Minibinder mutations at the SinR interface

The target is the bacterial HTH-type transcriptional regulator SinR.

Target sequence: MVRKSSDSLRTVLAENIKTFRREKGFSQEELAERCGLHRTYIGSVERHERNVTLSTLEVLASTLGVTVPELLTERESPSNNEQMGKLE

Starting binder sequence: SPYTEKEITEEAIIIGRTFKRQHREAGGKLSEAKLRKAFLRYMEIFLNEPLSDAQKAFLLRIFDSL

Here is the predicted structure of the unmutated complex.
Amino acid sequence: MVRKSSDSLRTVLAENIKTFRREKGFSQEELAERCGLHRTYIGSVERHERNVTLSTLEVLASTLGVTVPELLTERESPSNNEQMGKLE
Amino acid sequence: SPYTEKEITEEAIIIGRTFKRQHREAGGKLSEAKLRKAFLRYMEIFLNEPLSDAQKAFLLRIFDSL
């Protein structure tokens, strides 16, 4: 796994946050409000621009109803998020 | 990142314990392989550098001992 040059890890985190946020029906602003974070912070994470601390990961995971490890792993199943091909 | 080996070890212990606790509380949804992958990915974020194969092996020995 190569982080800096490929940014694949930041991509996984950003995609998972977007996916889980949309499954909850949250806008970036609503997710930020529920986490006690600023909307621009959520936007920065989703754009791969910001390192995220463990404490921030824990708040995001809790708000989204998942675990921190779940935020950090791809949905490797061919079905991506199980049987939900699309959330919207 | 200018972390010493001791600081890396301490963070690995903290993160590893956190990940294992959350995994247990969630009912073990992730495979062990995915849990180990998530741990290594976090450590790459923490170090802000790619992990060598030797570093991965070292960190996984810590993780597996927790």
């Amino acid at each position: 796994m190569v982080r800096k040059s490929s940014d694949s890890l930041r991509t996984v985190l950003a995609e998972n946050i977007k996916t889980f946020r949309r499954e909850k029906g949250f806008s970036q602003e609503e997710l930020a409000e529920r986490c006690g974070l600023h909307r621009t912070y959520i936007g920065s994470v989703e754009r791969h621009e910001r390192n995220v601390t463990l404490s921030t990961l824990e708040v995001l995971a809790s708000t989204l109803g998942v675990t921190v490890p779940e935020l950090l792993t791809e949905r490797e199943s061919p079905s991506n998020n199980e049987q939900m091909g699309k959330l919207e | 990142s200018p972390y010493t080996e001791k600081e890396i070890t301490e963070e690995a212990i903290i993160i590893g314990r956190t990940f294992k606790r959350q995994h247990r509380e969630a009912g073990g949804k992730l495979s062990e392989a995915k849990l180990r992958k998530a741990f290594l990915r976090y450590m790459e974020i923490f170090l802000n550098e790619p992990l060598s194969d030797a570093q991965k092996a070292f960190l996984l020995r810590i993780f597996d001992s927790l």

All structures and binding outcomes described here are computed predictions, not measurements.

How does a candidate with the binder mutations T18L, K29R and E44A compare with the starting design?

Prediction: Binding is improved in the model, and this candidate becomes the reference, the running best on which further mutations are made. In the binder's first helix, Thr18 only grazes target Glu58, whereas Leu18 rests against target Leu54 and Glu58. In the loop, Arg29 turns a faint contact with target Glu70 into a salt bridge, while Ala44 in the second helix gives up a contact with target Met1. The pose also shifts, and no single mutation can take the credit.

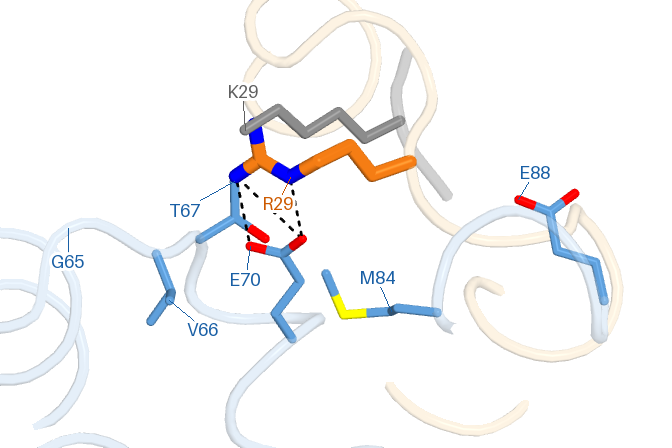
K29R is shown near target Thr67 and Glu70, with the old side chain gray, the new one orange and target residues blue. These views use one predicted model apiece and draw its polar contacts as dashes; a bond that most other predictions lack is treated as absent in the text.

What follows from combining L30S, S31R and A38H?

Prediction: The modelled interaction gets much weaker, so the reference stays. Binder Leu30 lies against target Pro69, Glu70 and Thr73, and the small, polar serine holds none of them. His38 keeps alanine's contact with target Pro69 but loses Leu72, and binder position 31 has no lasting contact either way. The binder adopts a different pose, possibly through lost loop packing, crowding at position 38, or both.

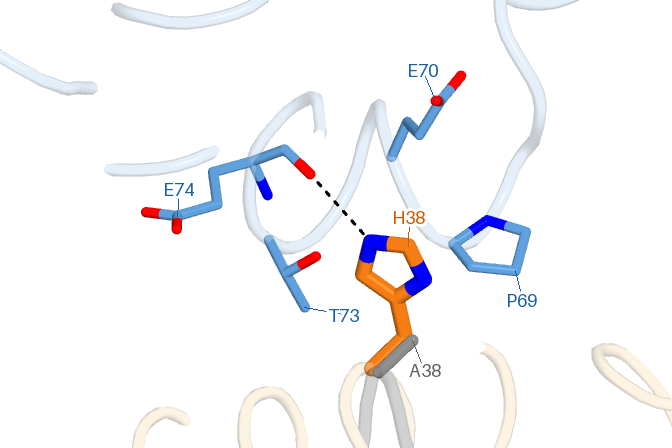
A38H is shown near target Pro69, Glu70 and Thr73, with the old binder laid onto the new pose.

What does N48D do in the loop after the second helix?

Prediction: Predicted binding is essentially unchanged, and the mutation is not kept. Aspartate preserves the hydrogen bond from binder Asn48 to target Asn51 and adds a salt bridge with target Arg10. The cost of drawing charged groups out of water may offset the new attraction.

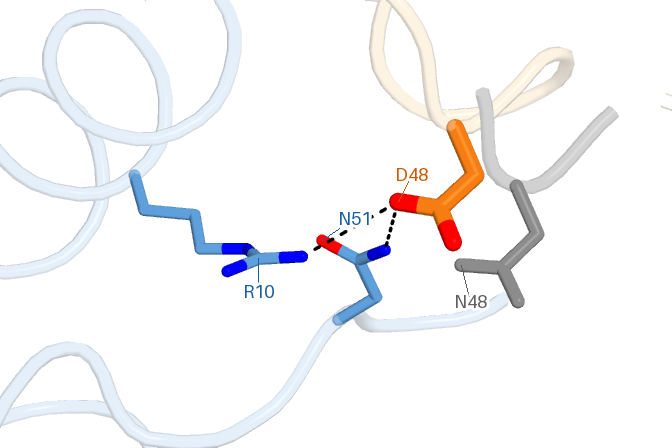
N48D is shown with target Arg10 and Asn51.

How does the binder fare with L30E, R41M and Y42R together?

Prediction: It is far less likely to bind, by the model, and is set aside. In the reference, binder Leu30 covers the target's Pro69 region, Arg41 bonds to the target's Leu72 backbone and Glu74 side chain, and Tyr42 meets target Leu54 and Leu57. The candidate cannot be placed reliably, so its contacts are unknown. Putting charges against nonpolar surfaces is a plausible cause.

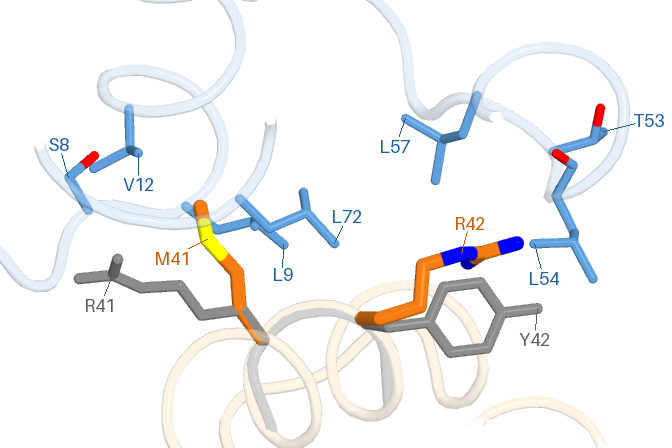
R41M and Y42R appear near target Leu9, Leu54, Leu57 and Leu72, with the candidate laid onto the earlier pose.

What is the effect of R29T in the loop?

Prediction: The mutation is predicted to weaken binding, so Arg29 stays. Threonine still hydrogen-bonds to target Glu70, but the salt bridge is gone. This acidic site seems to prefer a long, positive partner to a short, neutral one.

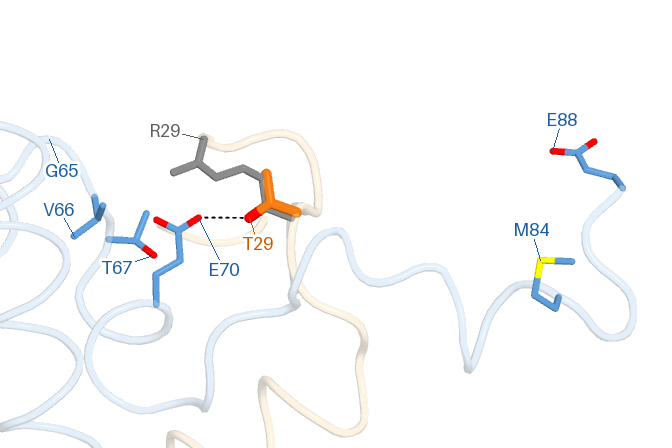
R29T is shown near target Gly65, Val66, Thr67 and Glu70.

Where does Y42V, in the second helix, leave the design?

Prediction: It is about level with the reference by the score, and Tyr42 is retained. Valine trades tyrosine's contacts with target Leu54 and Leu57 for one with target Leu72. Binder Arg41 also gains packing against that leucine, while the first helix loses some contacts. Apparently a smaller hydrophobic group can stand in for the ring.

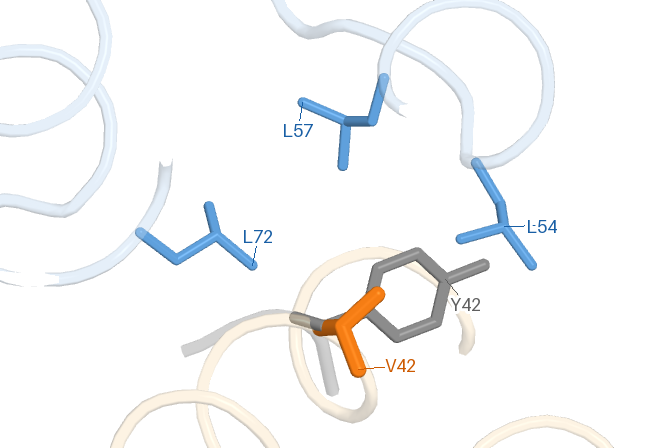
Y42V is shown with target Leu54, Leu57 and Leu72.

What happens with L18F, Q22K and R41A in one candidate?

Prediction: Predicted binding is sharply reduced, and the reference stands. The mutations replace binder Leu18, which sits against target Leu54 and Glu58, along with Gln22 and Arg41, which hydrogen-bond to the target backbone at Val68 and Leu72 respectively. No trustworthy arrangement emerges for the new complex. Disturbing both helices at once may be responsible, but the effects cannot be separated.

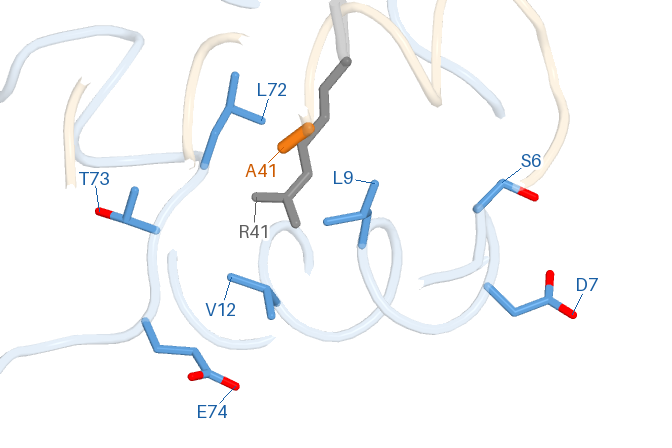
R41A is shown near target Leu9, Val12, Leu72 and Glu74.

How does H23N in the first helix compare?

Prediction: It is superior by the score and becomes the reference. Neither histidine nor asparagine makes a persistent contact with the target. Elsewhere, binder Leu18 loses its contact with target Glu58, and binder Lys37 its salt bridge with target Glu74. The contacts do not explain the gain.

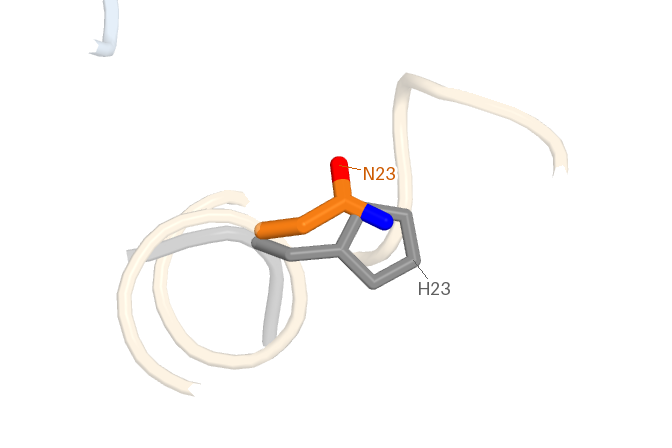
H23N is shown with no target residue close enough to draw.

What does the model make of Y42E?

Prediction: The modelled interaction gets weaker, and the mutation is dropped. Glutamate still reaches target Leu54 but loses tyrosine's contact with Leu57, and other contacts rearrange. Since valine is tolerated here, the likely problem is a charge beside the target's leucines rather than the missing ring.

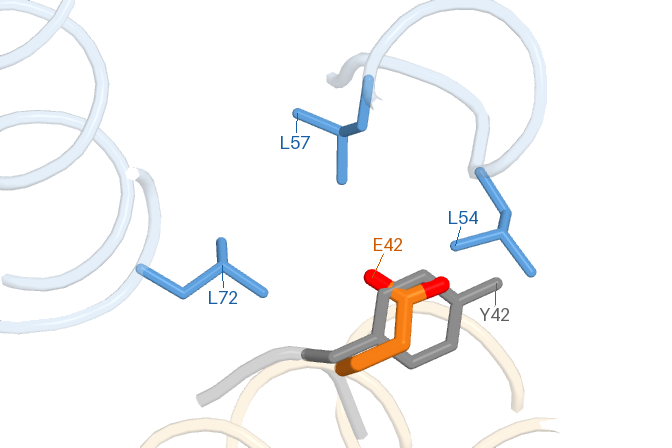
Y42E is shown beside target Leu54, Leu57 and Leu72.

How does the interface respond to Q22H?

Prediction: Histidine is predicted to weaken binding, so Gln22 remains. The binder's glutamine lies against target Thr67 and Val68 and hydrogen-bonds to the Val68 backbone, whereas histidine keeps only the Thr67 contact. The rigid ring probably cannot position a polar group as the flexible amide does.

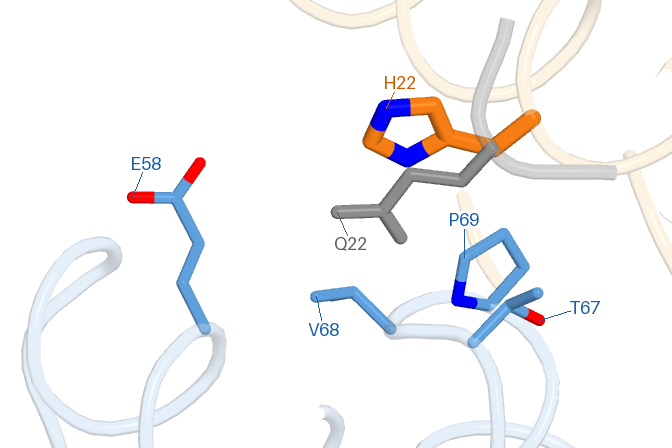
Q22H is shown near target Thr67, Val68 and Pro69.

What comes of L30K in the loop?

Prediction: This candidate is far inferior by the score and is not kept. Lysine retains leucine's contact with target Glu70 but loses Pro69 and Thr73, and binder Lys34 also parts from Thr73. Even with an acidic residue nearby, a positive charge appears to be a poor exchange for nonpolar packing against the proline ring.

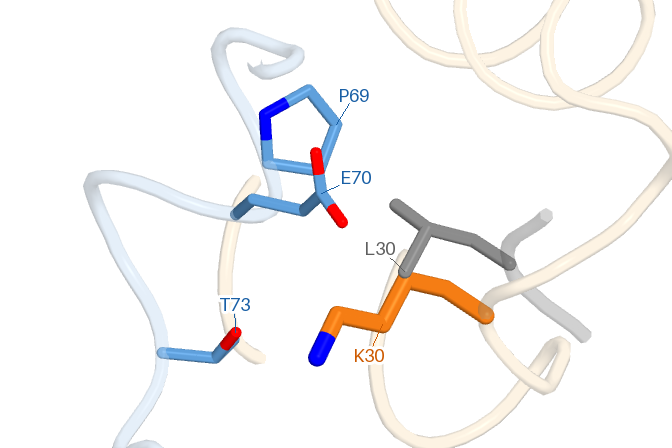
L30K is shown with target Pro69, Glu70 and Thr73.

What does R41M do on its own?

Prediction: Predicted binding is about the same, and Arg41 stays. Methionine gives up the hydrogen bond to the target's Leu72 backbone and the salt bridge with target Glu74, but nestles against target Leu9, Val12 and Leu72. Hydrophobic contact seems to compensate for the polar bonds. This suggests that R41M alone does not account for the earlier result with L30E and Y42R.

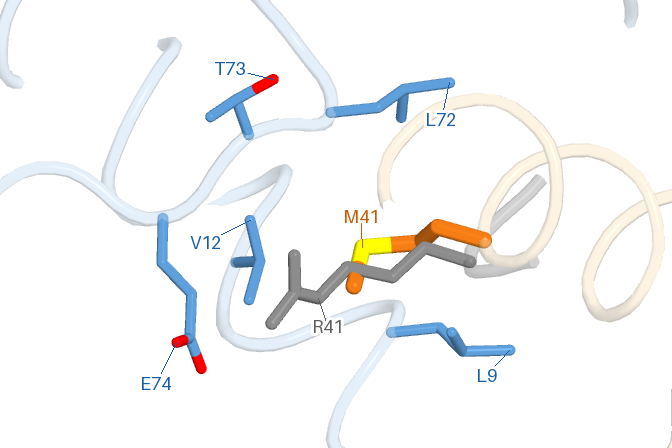
R41M is shown among target Leu9, Val12, Leu72 and Glu74.

How does A38G in the second helix fare?

Prediction: The modelled interaction gets stronger, and Gly38 enters the reference. Alanine presses against target Pro69 and Leu72, whereas glycine only brushes Leu72 and Thr73. Meanwhile binder Leu18 gains contact with target Val68, and binder Asn48 hydrogen-bonds to target Arg10. Glycine usually destabilizes a helix, but here the freed space may let the surrounding interface settle better.

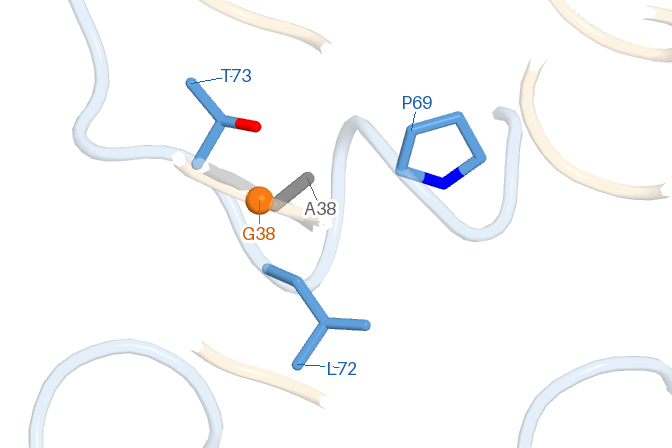
A38G is shown with target Pro69, Leu72 and Thr73.

What is the combined effect of L18T, F19M and I45N?

Prediction: The candidate is about as likely to bind as the reference, by the model, and is not adopted. Thr18 loses leucine's packing with target Glu58 and Val68. Met19 keeps phenylalanine's contacts with target Pro69 and Leu72 but not Val68, and Asn45 stays on target Leu9 while exchanging Arg10 for Asn51. Gains elsewhere, including a salt bridge from binder Lys37 to target Glu74, may balance the losses.

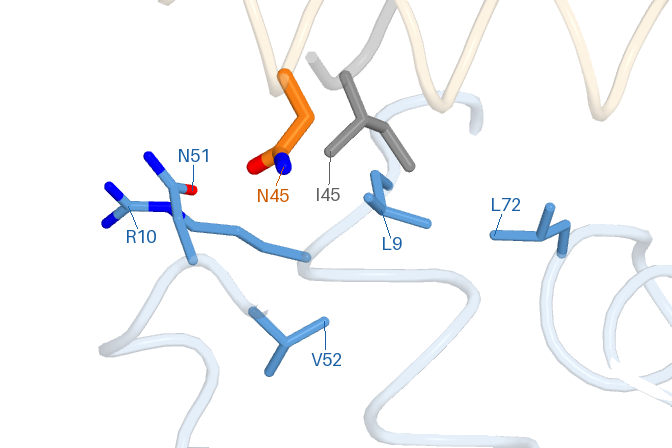
I45N is shown near target Leu9, Arg10 and Asn51.

What does I15A do in the first helix?

Prediction: It is predicted to strengthen binding and is carried into the reference. Alanine touches target Leu54 as isoleucine does, and binder Tyr42 now gains contact with that same leucine. The shorter side chain may leave room for the tyrosine to approach.

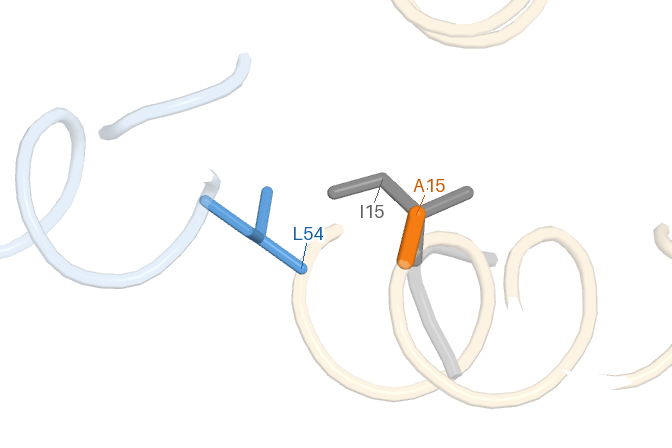
I15A is shown beside target Leu54.

How does G38M compare with the reference?

Prediction: Predicted binding is reduced, so Gly38 stays. Methionine lies against target Pro69, Leu72 and Thr73, where glycine makes little contact. However, binder Ala15, Leu18 and Lys34 lose their respective contacts with target Leu54, Val68 and Thr73. The added bulk may prop the surfaces apart, costing more than it gains locally.

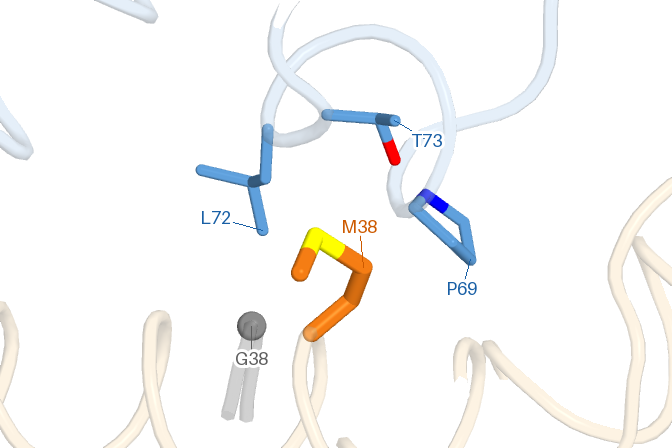
G38M is shown against target Pro69, Leu72 and Thr73.

What is the outcome of F19S in the first helix?

Prediction: The candidate is much less likely to bind, by the model, and Phe19 is retained. The phenyl ring spans target Val68, Pro69 and Leu72, while serine scarcely reaches Pro69. New contacts from the binder's second helix apparently cannot make up for leaving this hydrophobic patch uncovered.

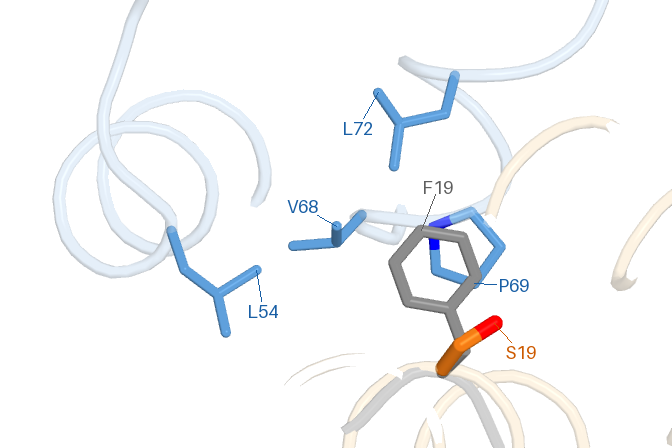
F19S is shown near target Leu54, Val68, Pro69 and Leu72.

How does the design respond to G38I?

Prediction: The modelled interaction gets far weaker, and the reference is unchanged. Unlike glycine, isoleucine packs against target Pro69, Leu72 and Thr73, but binder Leu18, Leu30 and Lys34 lose target Val68, Glu70 and Thr73 respectively. Because it branches close to the backbone, isoleucine may be harder to fit into this tight space than flexible methionine.

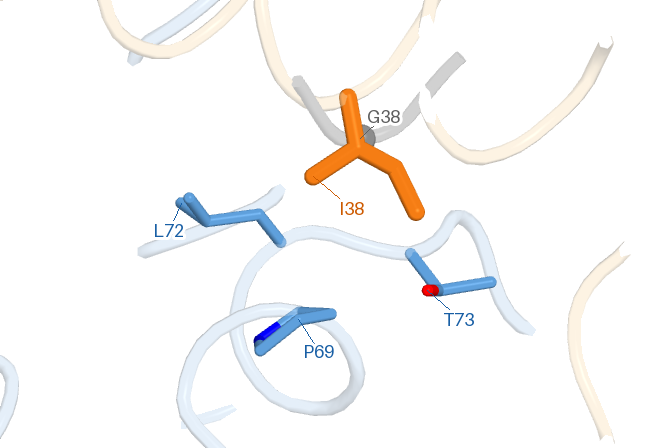
G38I is shown beside target Pro69, Leu72 and Thr73.

The best design overall is the candidate that adds I15A to T18L, K29R, E44A, H23N and A38G. It is far superior to the starting design by the score, and its interface is predicted with confidence.

Final binder sequence: SPYTEKEITEEAIIAGRLFKRQNREAGGRLSEAKLRKGFLRYMAIFLNEPLSDAQKAFLLRIFDSL

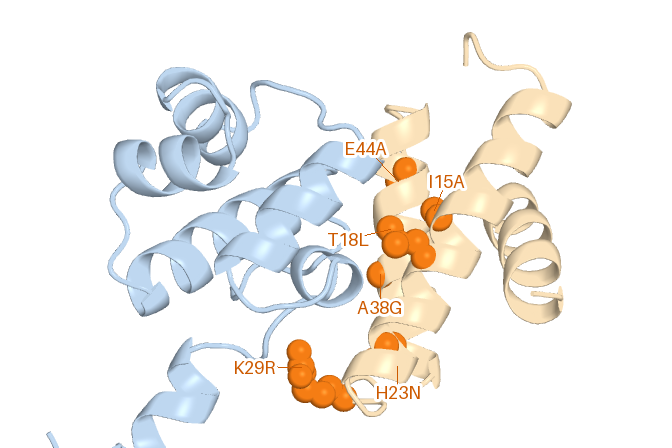
The whole final complex is shown with the target pale blue, the binder pale orange and side chains that differ from the start as orange spheres.

Against SinR, the predictions favor hydrophobic cover for the target's Val68, Pro69 and Leu72. Binder Phe19 and Leu30 are central to it, with serine at 19 or lysine at 30 carrying a large penalty, although methionine at 19 is tolerated in one combination. Beside this patch, the predictions favor binder Gln22 for its hydrogen bond to the target's Val68 backbone, and binder Arg29 for its salt bridge with target Glu70.

Around target Leu54, the preferred binder has a small Ala15, alongside Leu18, whose own contribution is not isolated, and an uncharged residue at 42, where tyrosine and valine both serve. Binder position 41 accepts either arginine's polar bonds or methionine's packing, and Asn23 is favored for reasons the contacts do not reveal. At binder position 38, glycine does best. The predictions thus favor avoiding bulk at 38, charge at 30 or 42, and a small polar residue at 19, and weighing any new contact against what it displaces elsewhere.